# Side-chain swaps in a minibinder against a DUF4304 domain-containing protein

The site considered here, on a DUF4304 domain-containing protein from Comamonadaceae, consists largely of loops, with aromatic rings and prolines scattered among charged and polar groups. A binder must fit this irregular surface while compensating for the water it displaces. The trials below compare variants of an 80-residue helical minibinder, each made from the best design so far. All structures and effects on binding are computed, so they are plausible estimates and not measurements.

Target sequence: MSAISQRIDAIVRQALAQPLKEQGFERQGRSFRRAEGGGRIAVLQVQGNKWNYGDSGRFTVNLGIWQPMPGQPLLQRPKEYECQTRQRIGFLLPEYRQDHWWQLDAHTDDAAMAQALRQAVLEHGLPWFEAQRPPAVTPLAEGWLTRLRRWLQQRMRRGQRGD

Starting binder sequence: GLTLTELFIIFRRLFRRRFYRDWRLAGMDPSSPLARATFENQAKAKFQNMVGESDSSAELLLDILEDAASADDDDDDLAQ

In silico complex, binder last:
Amino acid sequence: MSAISQRIDAIVRQALAQPLKEQGFERQGRSFRRAEGGGRIAVLQVQGNKWNYGDSGRFTVNLGIWQPMPGQPLLQRPKEYECQTRQRIGFLLPEYRQDHWWQLDAHTDDAAMAQALRQAVLEHGLPWFEAQRPPAVTPLAEGWLTRLRRWLQQRMRRGQRGD
Amino acid sequence: GLTLTELFIIFRRLFRRRFYRDWRLAGMDPSSPLARATFENQAKAKFQNMVGESDSSAELLLDILEDAASADDDDDDLAQ
């Protein structure tokens, strides 16, 4: 589209295409998706300028997990905004811990920018996806909900076991 | 120009038509509270992304109009 948009596309491709492919992601433009098991899909989207006509621009990274849910459509290629769990990468970066956009202009070294993007995604984005995987069901974690449900059911019966 | 509130109203109206068309085509009940909640969450999230992608209200309006003109849910597939 614009020169700056094409430059962002090139940075994304250079930074992420091979490393994320090695991690099982499939790329579609600025979006990367990986099946996580159980119908869950990890989504990483590089969000950047679309219409900027100048020689400067910015981009960030949005992370998401989409999962099948009762009463919702099944999606094969969920977009980031369709995910039920979402995270912007800046809050994961130790040096920022807030929303963060990489800025580029006519003087930016694109190879250095690509390396910075790659490091952010590999060191902080990928671990975030691992942290979103459901833990193995433990008797305590699942058990308290089961115990609560059972207690409510028993209370609603006439106070006798075996009612 | 237009304010962000006015732009969201325009976007929300256009996105609502597409969202409920697709919801109905997927065989889901458009009158359910889940449909409304899902629409509102997705509309907010998508608008936030579009605001971040635009440097001005004019660019945001163009993005809103281009998005509304899209024939399917996956814009990346159209660029193949």
């Amino acid at each position: 589209m614009s020169a700056i948009s094409q430059r962002i596309d090139a940075i994304v491709r250079q930074a992420l295409a091979q490393p994320l492919k090695e991690q099982g992601f499939e790329r579609q433009g600025r979006s990367f998706r990986r099946a996580e098991g159980g119908g869950r899909i990890a989504v990483l989207q590089v969000q950047g300028n679309k219409w900027n006509y100048g020689d400067s621009g910015r981009f960030t990274v949005n992370l998401g997990i989409w999962q099948p849910m009762p009463g919702q459509p099944l999606l094969q290629r969920p977009k980031e905004y369709e995910c039920q769990t979402r995270q912007r990468i800046g809050f994961l970066l130790p040096e920022y811990r807030q929303d963060h956009w990489w800025q580029l202009d006519a003087h930016t070294d694109d190879a250095a920018m690509a390396q910075a993007l790659r490091q952010a995604v590999l060191e902080h984005g990928l671990p975030w996806f691992e942290a979103q995987r459901p833990p193995a069901v433990t008797p305590l974690a699942e058990g308290w909900l089961t115990r609560l449900r059972r207690w409510l059911q028993q209370r609603m019966r006439r106070g006798q076991r075996g009612d | 120009g237009l304010t962000l509130t006015e732009l969201f109203i325009i976007f929300r109206r256009l996105f609502r038509r597409r969202f409920y068309r697709d919801w109905r085509l997927a065989g889901m009940d458009p009158s359910s509270p889940l449909a409304r909640a899902t629409f509102e969450n997705q509309a907010k999230a998508k608008f936030q992304n579009m605001v971040g992608e635009s440097d001005s209200s004019a660019e945001l309006l163009l993005d809103i109009l281009e998005d509304a003109a899209s024939a399917d849910d996956d814009d990346d597939d159209l660029a193949q």

## Trial 1: D22R and D77A

With D22R and D77A in place, predicted binding to the target is far stronger than for the starting design, which has no reliably placed complex. Binder R22, in helix 1, forms a salt bridge with target E82, and binder A77, in helix 3, makes a backbone-to-backbone hydrogen bond with target Q76. Replacing an acid with a base near E82 plausibly turns repulsion into attraction, although the paired swaps leave the credit undivided. Both are carried forward.

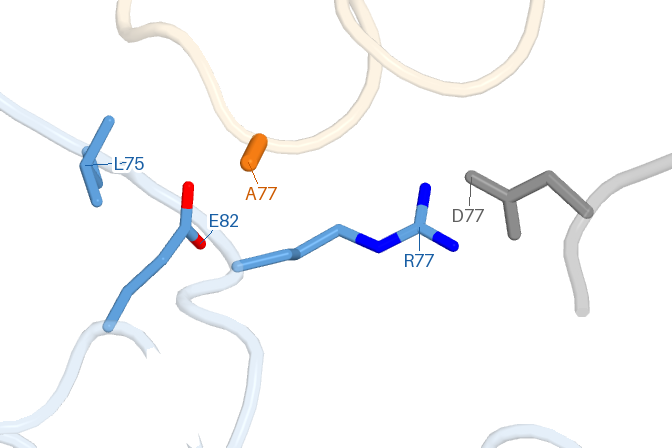
Binder D77A near target L75, R77 and E82, with the old binder overlaid on the new pose, the old side chain gray, the new one orange and target residues blue. Dashes in these pictures mark polar contacts in a single prediction; the text counts only contacts that most of the models share.

## Trial 2: L62A

The predicted binding verdict for L62A is much worse than for the best design so far. Binder L62, in helix 3, rests against target W51, whereas the alanine variant has no dependable bound arrangement. A methyl group is probably too short to cover the indole ring as leucine does. L62 stays.

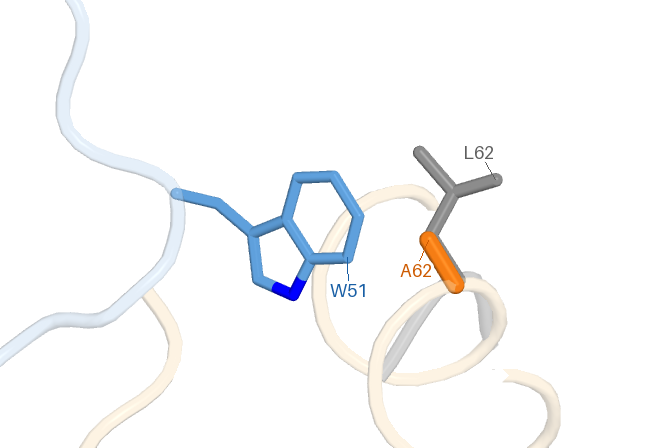
Binder L62A beside target W51, overlaid on the earlier pose.

## Trial 3: E59I

E59I likely gives a far poorer binder than the best design so far. Binder E59, also in helix 3, lies against target W51, and after the swap the binder cannot be placed with confidence. Extra hydrophobicity beside tryptophan is apparently not enough. Glutamate may offer its flexible methylene groups to the ring while keeping its charge in water, a geometry that branched isoleucine cannot copy. The swap is dropped.

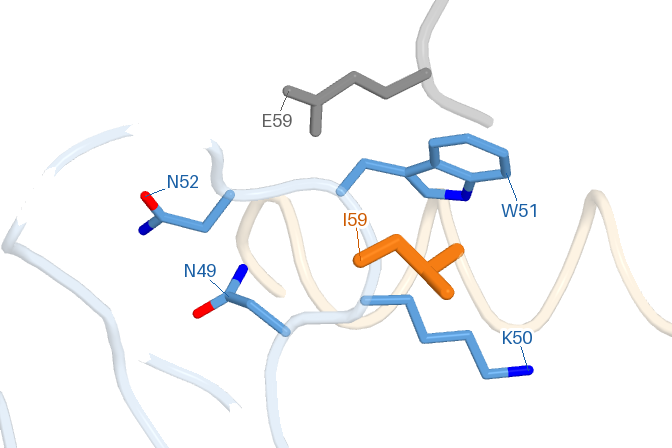
Binder E59I near target N49, K50, W51 and N52, overlaid on the earlier pose.

## Trial 4: Q42Y

Q42Y is expected to lower affinity for the target sharply. Binder Q42, in helix 2, fits against target Y81 and E82, but the tyrosine variant yields no trustworthy complex. The larger, rigid ring may crowd a space that suits a slender, flexible amide. Q42 is retained.

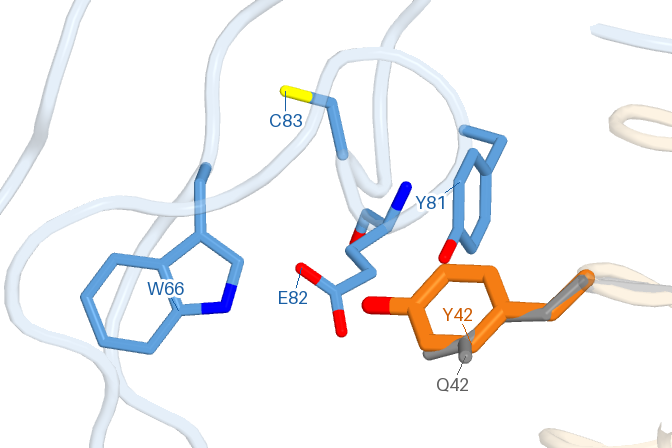
Binder Q42Y near target W66, Y81, E82 and C83, overlaid on the earlier pose.

## Trial 5: L78F

Given L78F, modelled binding drops steeply. Binder L78, in the loop after helix 3, only grazes target P73, L74, L75 and Q76, and with phenylalanine the binding geometry becomes uncertain. An aromatic ring might fit poorly along this target loop, but such light contacts do not explain so large a loss. The leucine is kept.

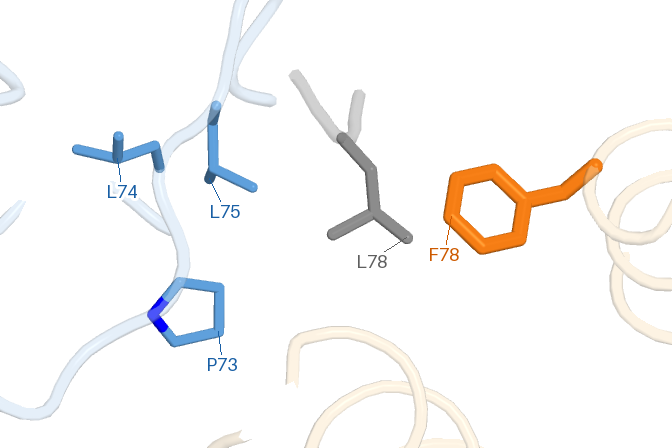
Binder L78F near target P73, L74 and L75, overlaid on the earlier pose.

## Trial 6: K44Q

The predicted effect of K44Q on affinity is strongly detrimental. Binder K44, in helix 2, makes no consistent contact with the target, yet the glutamine variant lacks a well-defined pose. The swap removes a positive charge, but the contacts offer no explanation for the result. K44 remains.

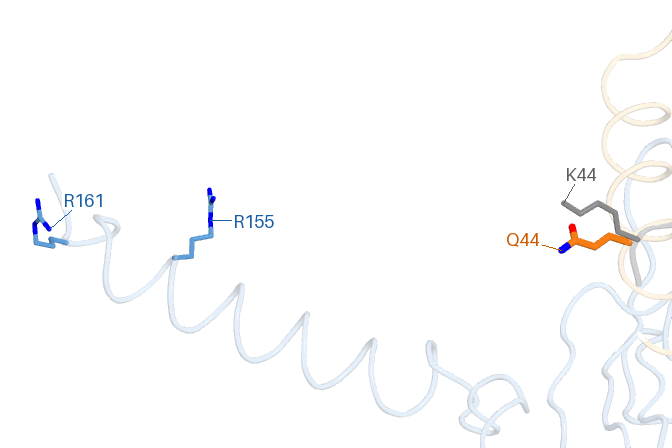
Binder K44Q with target R155 and R161.

## Trial 7: A26I and M50A

With A26I and M50A in place, computed binding is far weaker than for the best design so far. Binder A26, in helix 1, sits against target P73, while binder M50, in helix 2, brushes target Q47. The double variant has no reliable placement. Isoleucine could be too bulky beside the proline, or losing methionine could loosen the binder's own packing, and the trial cannot separate these possibilities. Neither swap is kept.

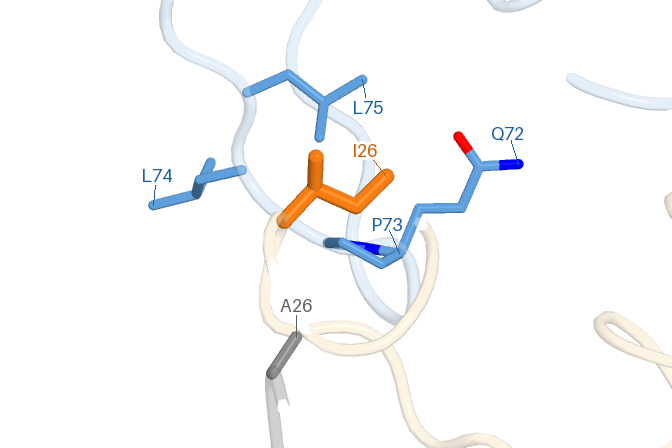
Binder A26I near target Q72, P73, L74 and L75, overlaid on the earlier pose.

## Trial 8: F15S and M28T

For F15S with M28T, the verdict is a large decline in predicted binding. Binder F15, in helix 1, contacts target Y81, and binder M28, in the following loop, lies across target G71, Q72 and P73. No convincing complex emerges after the swaps. Both put a shorter, hydroxyl-bearing side chain in place of a nonpolar one, so lost packing at either position could be responsible. Both are discarded.

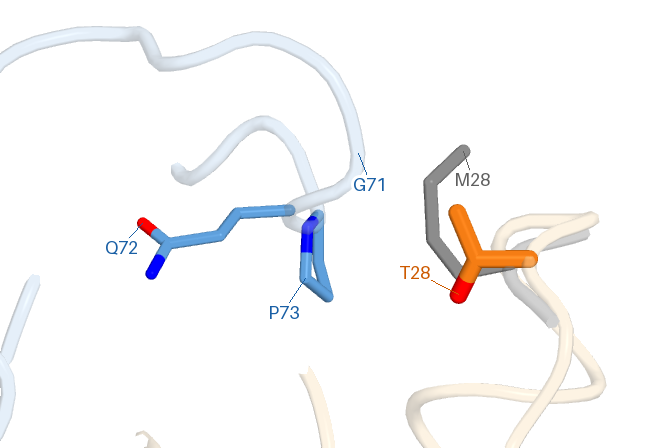
Binder M28T near target G71, Q72 and P73, overlaid on the earlier pose.

## Trial 9: Q48W and D73Q

Q48W with D73Q likely makes a much poorer binder than the best design so far. Binder Q48, in helix 2, has only marginal contact with target R88, as does binder D73, in helix 3, with target K79. The variant's position on the target is unresolved. Added bulk near the arginine or lost negative charge near the lysine may matter, but these faint contacts settle neither idea. The pair is set aside.

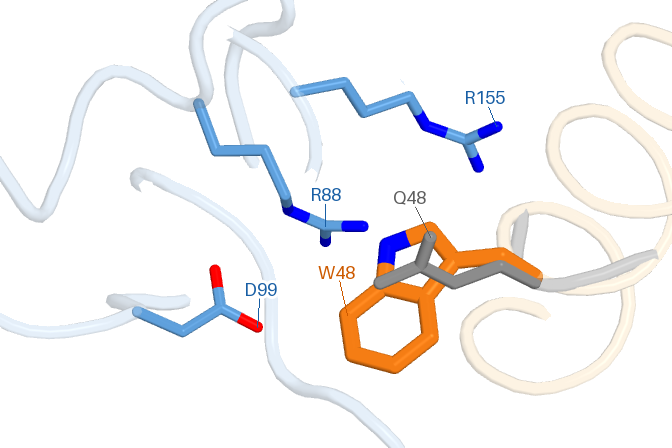
Binder Q48W near target R88, D99 and R155, overlaid on the earlier pose.

## Trial 10: L34Y

L34Y is expected to lower affinity for the target. Binder L34, in helix 2, lies against target G71 and Q72, while the tyrosine meets target P70 and G71 instead. The contact thus slides along the target loop, and the ring's new contact with P70 may not repay what is lost at Q72. L34 stays.

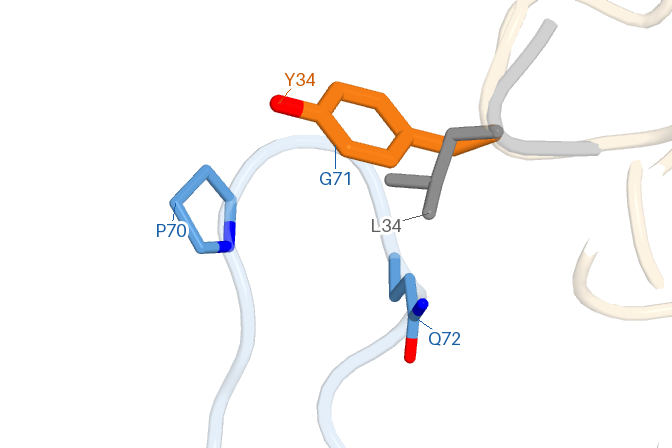
Binder L34Y near target P70, G71 and Q72, with the old binder overlaid on the new pose.

## Trial 11: N41W and L62M

Given N41W and L62M, predicted binding falls markedly. Binder N41, in helix 2, has no persistent target partner, whereas binder L62 leans on target W51. The variant cannot be positioned reliably. As with L62A, the loss may reflect a preference for leucine's shape against the indole, but the large new side chain at binder position 41 could equally be the cause. Neither swap is carried forward.

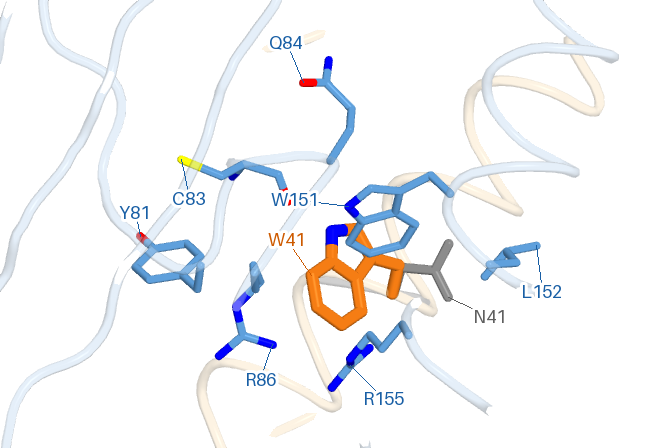
Binder N41W near target Y81, Q84, R86 and W151, overlaid on the earlier pose.

## Trial 12: G52D

The predicted effect of G52D on affinity is strongly beneficial. Binder G52, in helix 2, hydrogen-bonds through its backbone to target R58. Aspartate keeps that bond, adds a salt bridge with target R88 and rests against target W101. Elsewhere, the backbone of binder E53 loses a hydrogen bond to target N49. Pairing a carboxylate with arginine, where glycine offers no side chain, probably outweighs that loss. This variant becomes the best design so far.

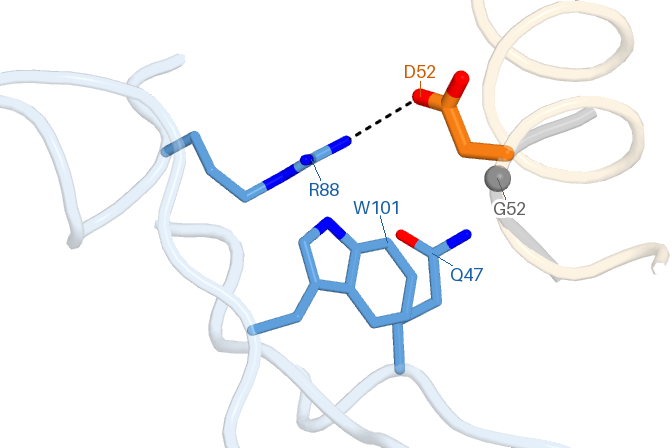
Binder G52D with target Q47, R88 and W101.

## Trial 13: L62E

With L62E in place, modelled binding is far weaker than for the best design so far. Binder L62 still covers target W51 in the parent design, and the glutamate variant has no credible pose. A carboxylate is costly to remove from water and is probably a poor substitute for leucine against the ring. Together with L62A, this suggests that the position needs both nonpolar character and sufficient size. L62 is retained.

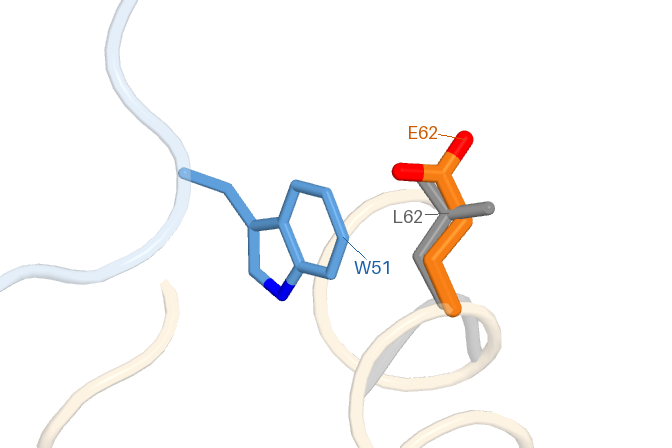
Binder L62E beside target W51, overlaid on the earlier pose.

## Trial 14: R22P

The verdict on R22P is that predicted binding worsens. Binder position 22 exchanges its salt bridge with target E82 for packing against target P73. Binder W23 gains contact with target G71 and binder E59 with target Y53, while binder A26 loses target P73. The new contacts apparently do not make up for the missing charge pair, although proline may also distort helix 1. R22 stays.

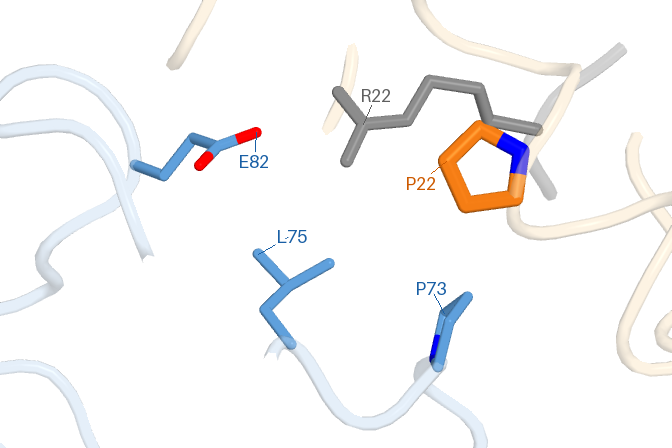
Binder R22P with target P73, L75 and E82.

## Trial 15: D52L and L78F

D52L with L78F likely gives a far poorer binder than the best design so far. Before the swaps, binder D52 engages target R58, R88 and W101, and binder L78 skims target P73, L74 and L75. Afterwards there is no dependable complex. Leucine cannot form the salt bridge with R88, but L78F alone is already very damaging in trial 5, so the share due to D52L is unknown. Both swaps are dropped.

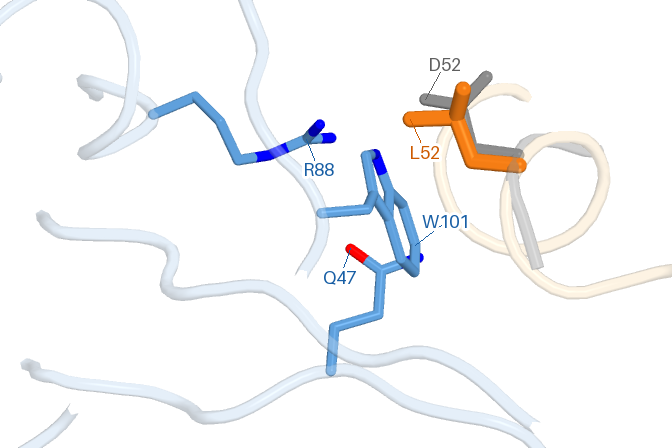
Binder D52L near target Q47, R88 and W101, overlaid on the earlier pose.

## Trial 16: A77N

A77N is expected to raise affinity for the target. In the parent design, binder A77, at the end of helix 3, now makes only glancing contact with target Q76 and R77. Asparagine brings back the backbone-to-backbone hydrogen bond with Q76, hydrogen-bonds to the backbone of R77 and packs against that residue. Binder D63 also gains a salt bridge with target K50, and the backbone of binder L78 bonds to target Q76. A neutral amide suits the exposed peptide groups of a loop and may steady the whole of helix 3 on the target. The swap is carried forward.

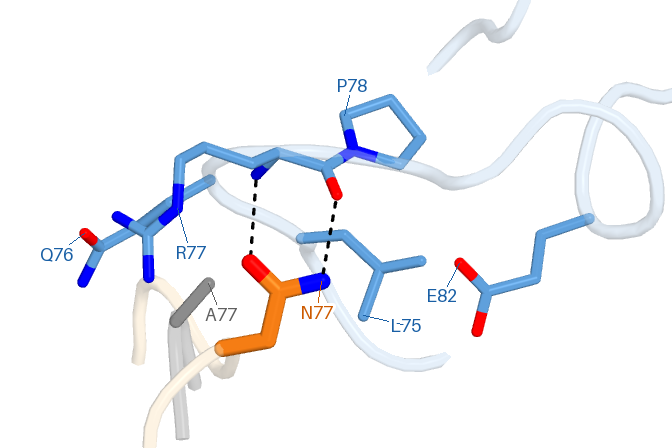
Binder A77N with target L75, Q76, R77, P78 and E82.

## Trial 17: N49Y and D52I

Given N49Y and D52I, computed binding drops. In helix 2, binder Y49 preserves the asparagine's backbone hydrogen bond to target Q47 and a hydrogen bond to target E80, but its packing moves from Q47 to target E80 and Y81. Binder I52 keeps the backbone bond to target R58 and the contact with target W101, but loses the salt bridge with target R88. That missing charge pair is a plausible cause, though an effect of the tyrosine cannot be excluded. Neither swap is kept.

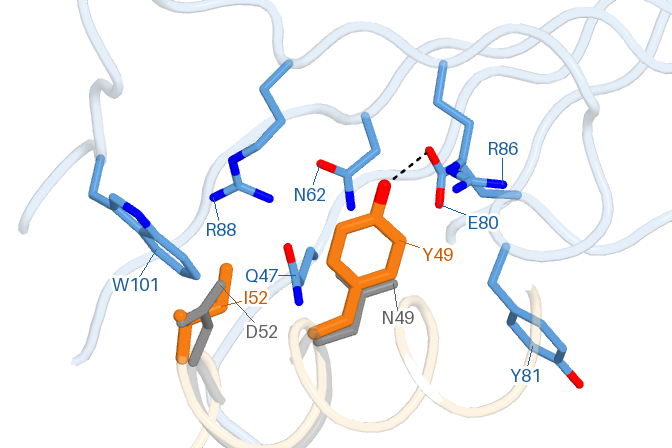
Binder N49Y and D52I with target Q47, E80, Y81, R88 and W101.

## The best design and what the target favors

The best design overall comes from trial 16. It differs from the start by D22R, G52D and D77N, has a confidently modelled interface, and is predicted to bind far better.

Final binder sequence: GLTLTELFIIFRRLFRRRFYRRWRLAGMDPSSPLARATFENQAKAKFQNMVDESDSSAELLLDILEDAASADDDDDNLAQ

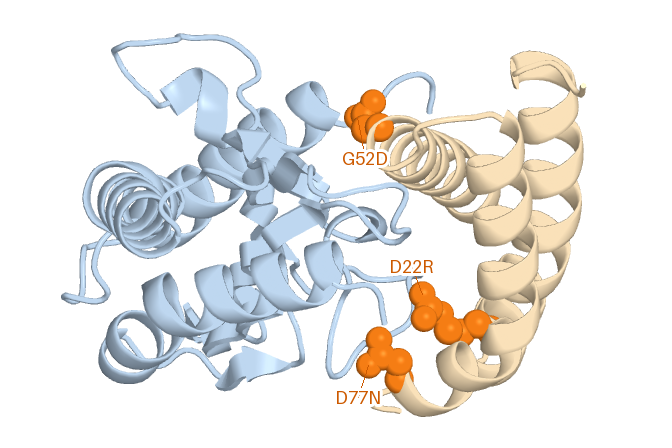
The whole final complex, with the target pale blue, the binder pale orange and the side chains that differ from the start as orange spheres.

The predictions favor complementary charges, above all an aspartate at binder position 52 facing target R88, along with an arginine at position 22 facing target E82. Further salt bridges, not tested individually, join binder D55 to target R58, binder D63 and E66 to target K50, and binder D74 to target K79. At binder position 77, asparagine is preferred to alanine, and the backbone of binder residues 77 to 79 hydrogen-bonds to target Q76 and L74. Binder N49 and E53 add polar contacts with target Q47.

The predictions also favor closely fitted packing. Target W51 is best served by leucine at binder position 62 with glutamate at 59, and target Y81 by glutamine at binder position 42. The target loop from G71 to P73 takes leucine at binder position 34. Binder W23, A26 and M28 also line that loop, and binder F15 meets Y81, although no trial isolates these four.

The changes to avoid, on these predictions, are shrinking or charging binder L62, removing the charge at position 22 or 52, placing isoleucine at 59, and introducing aromatic rings at 34, 42 or 78. Binder K44 is also best retained, for reasons the contacts do not reveal.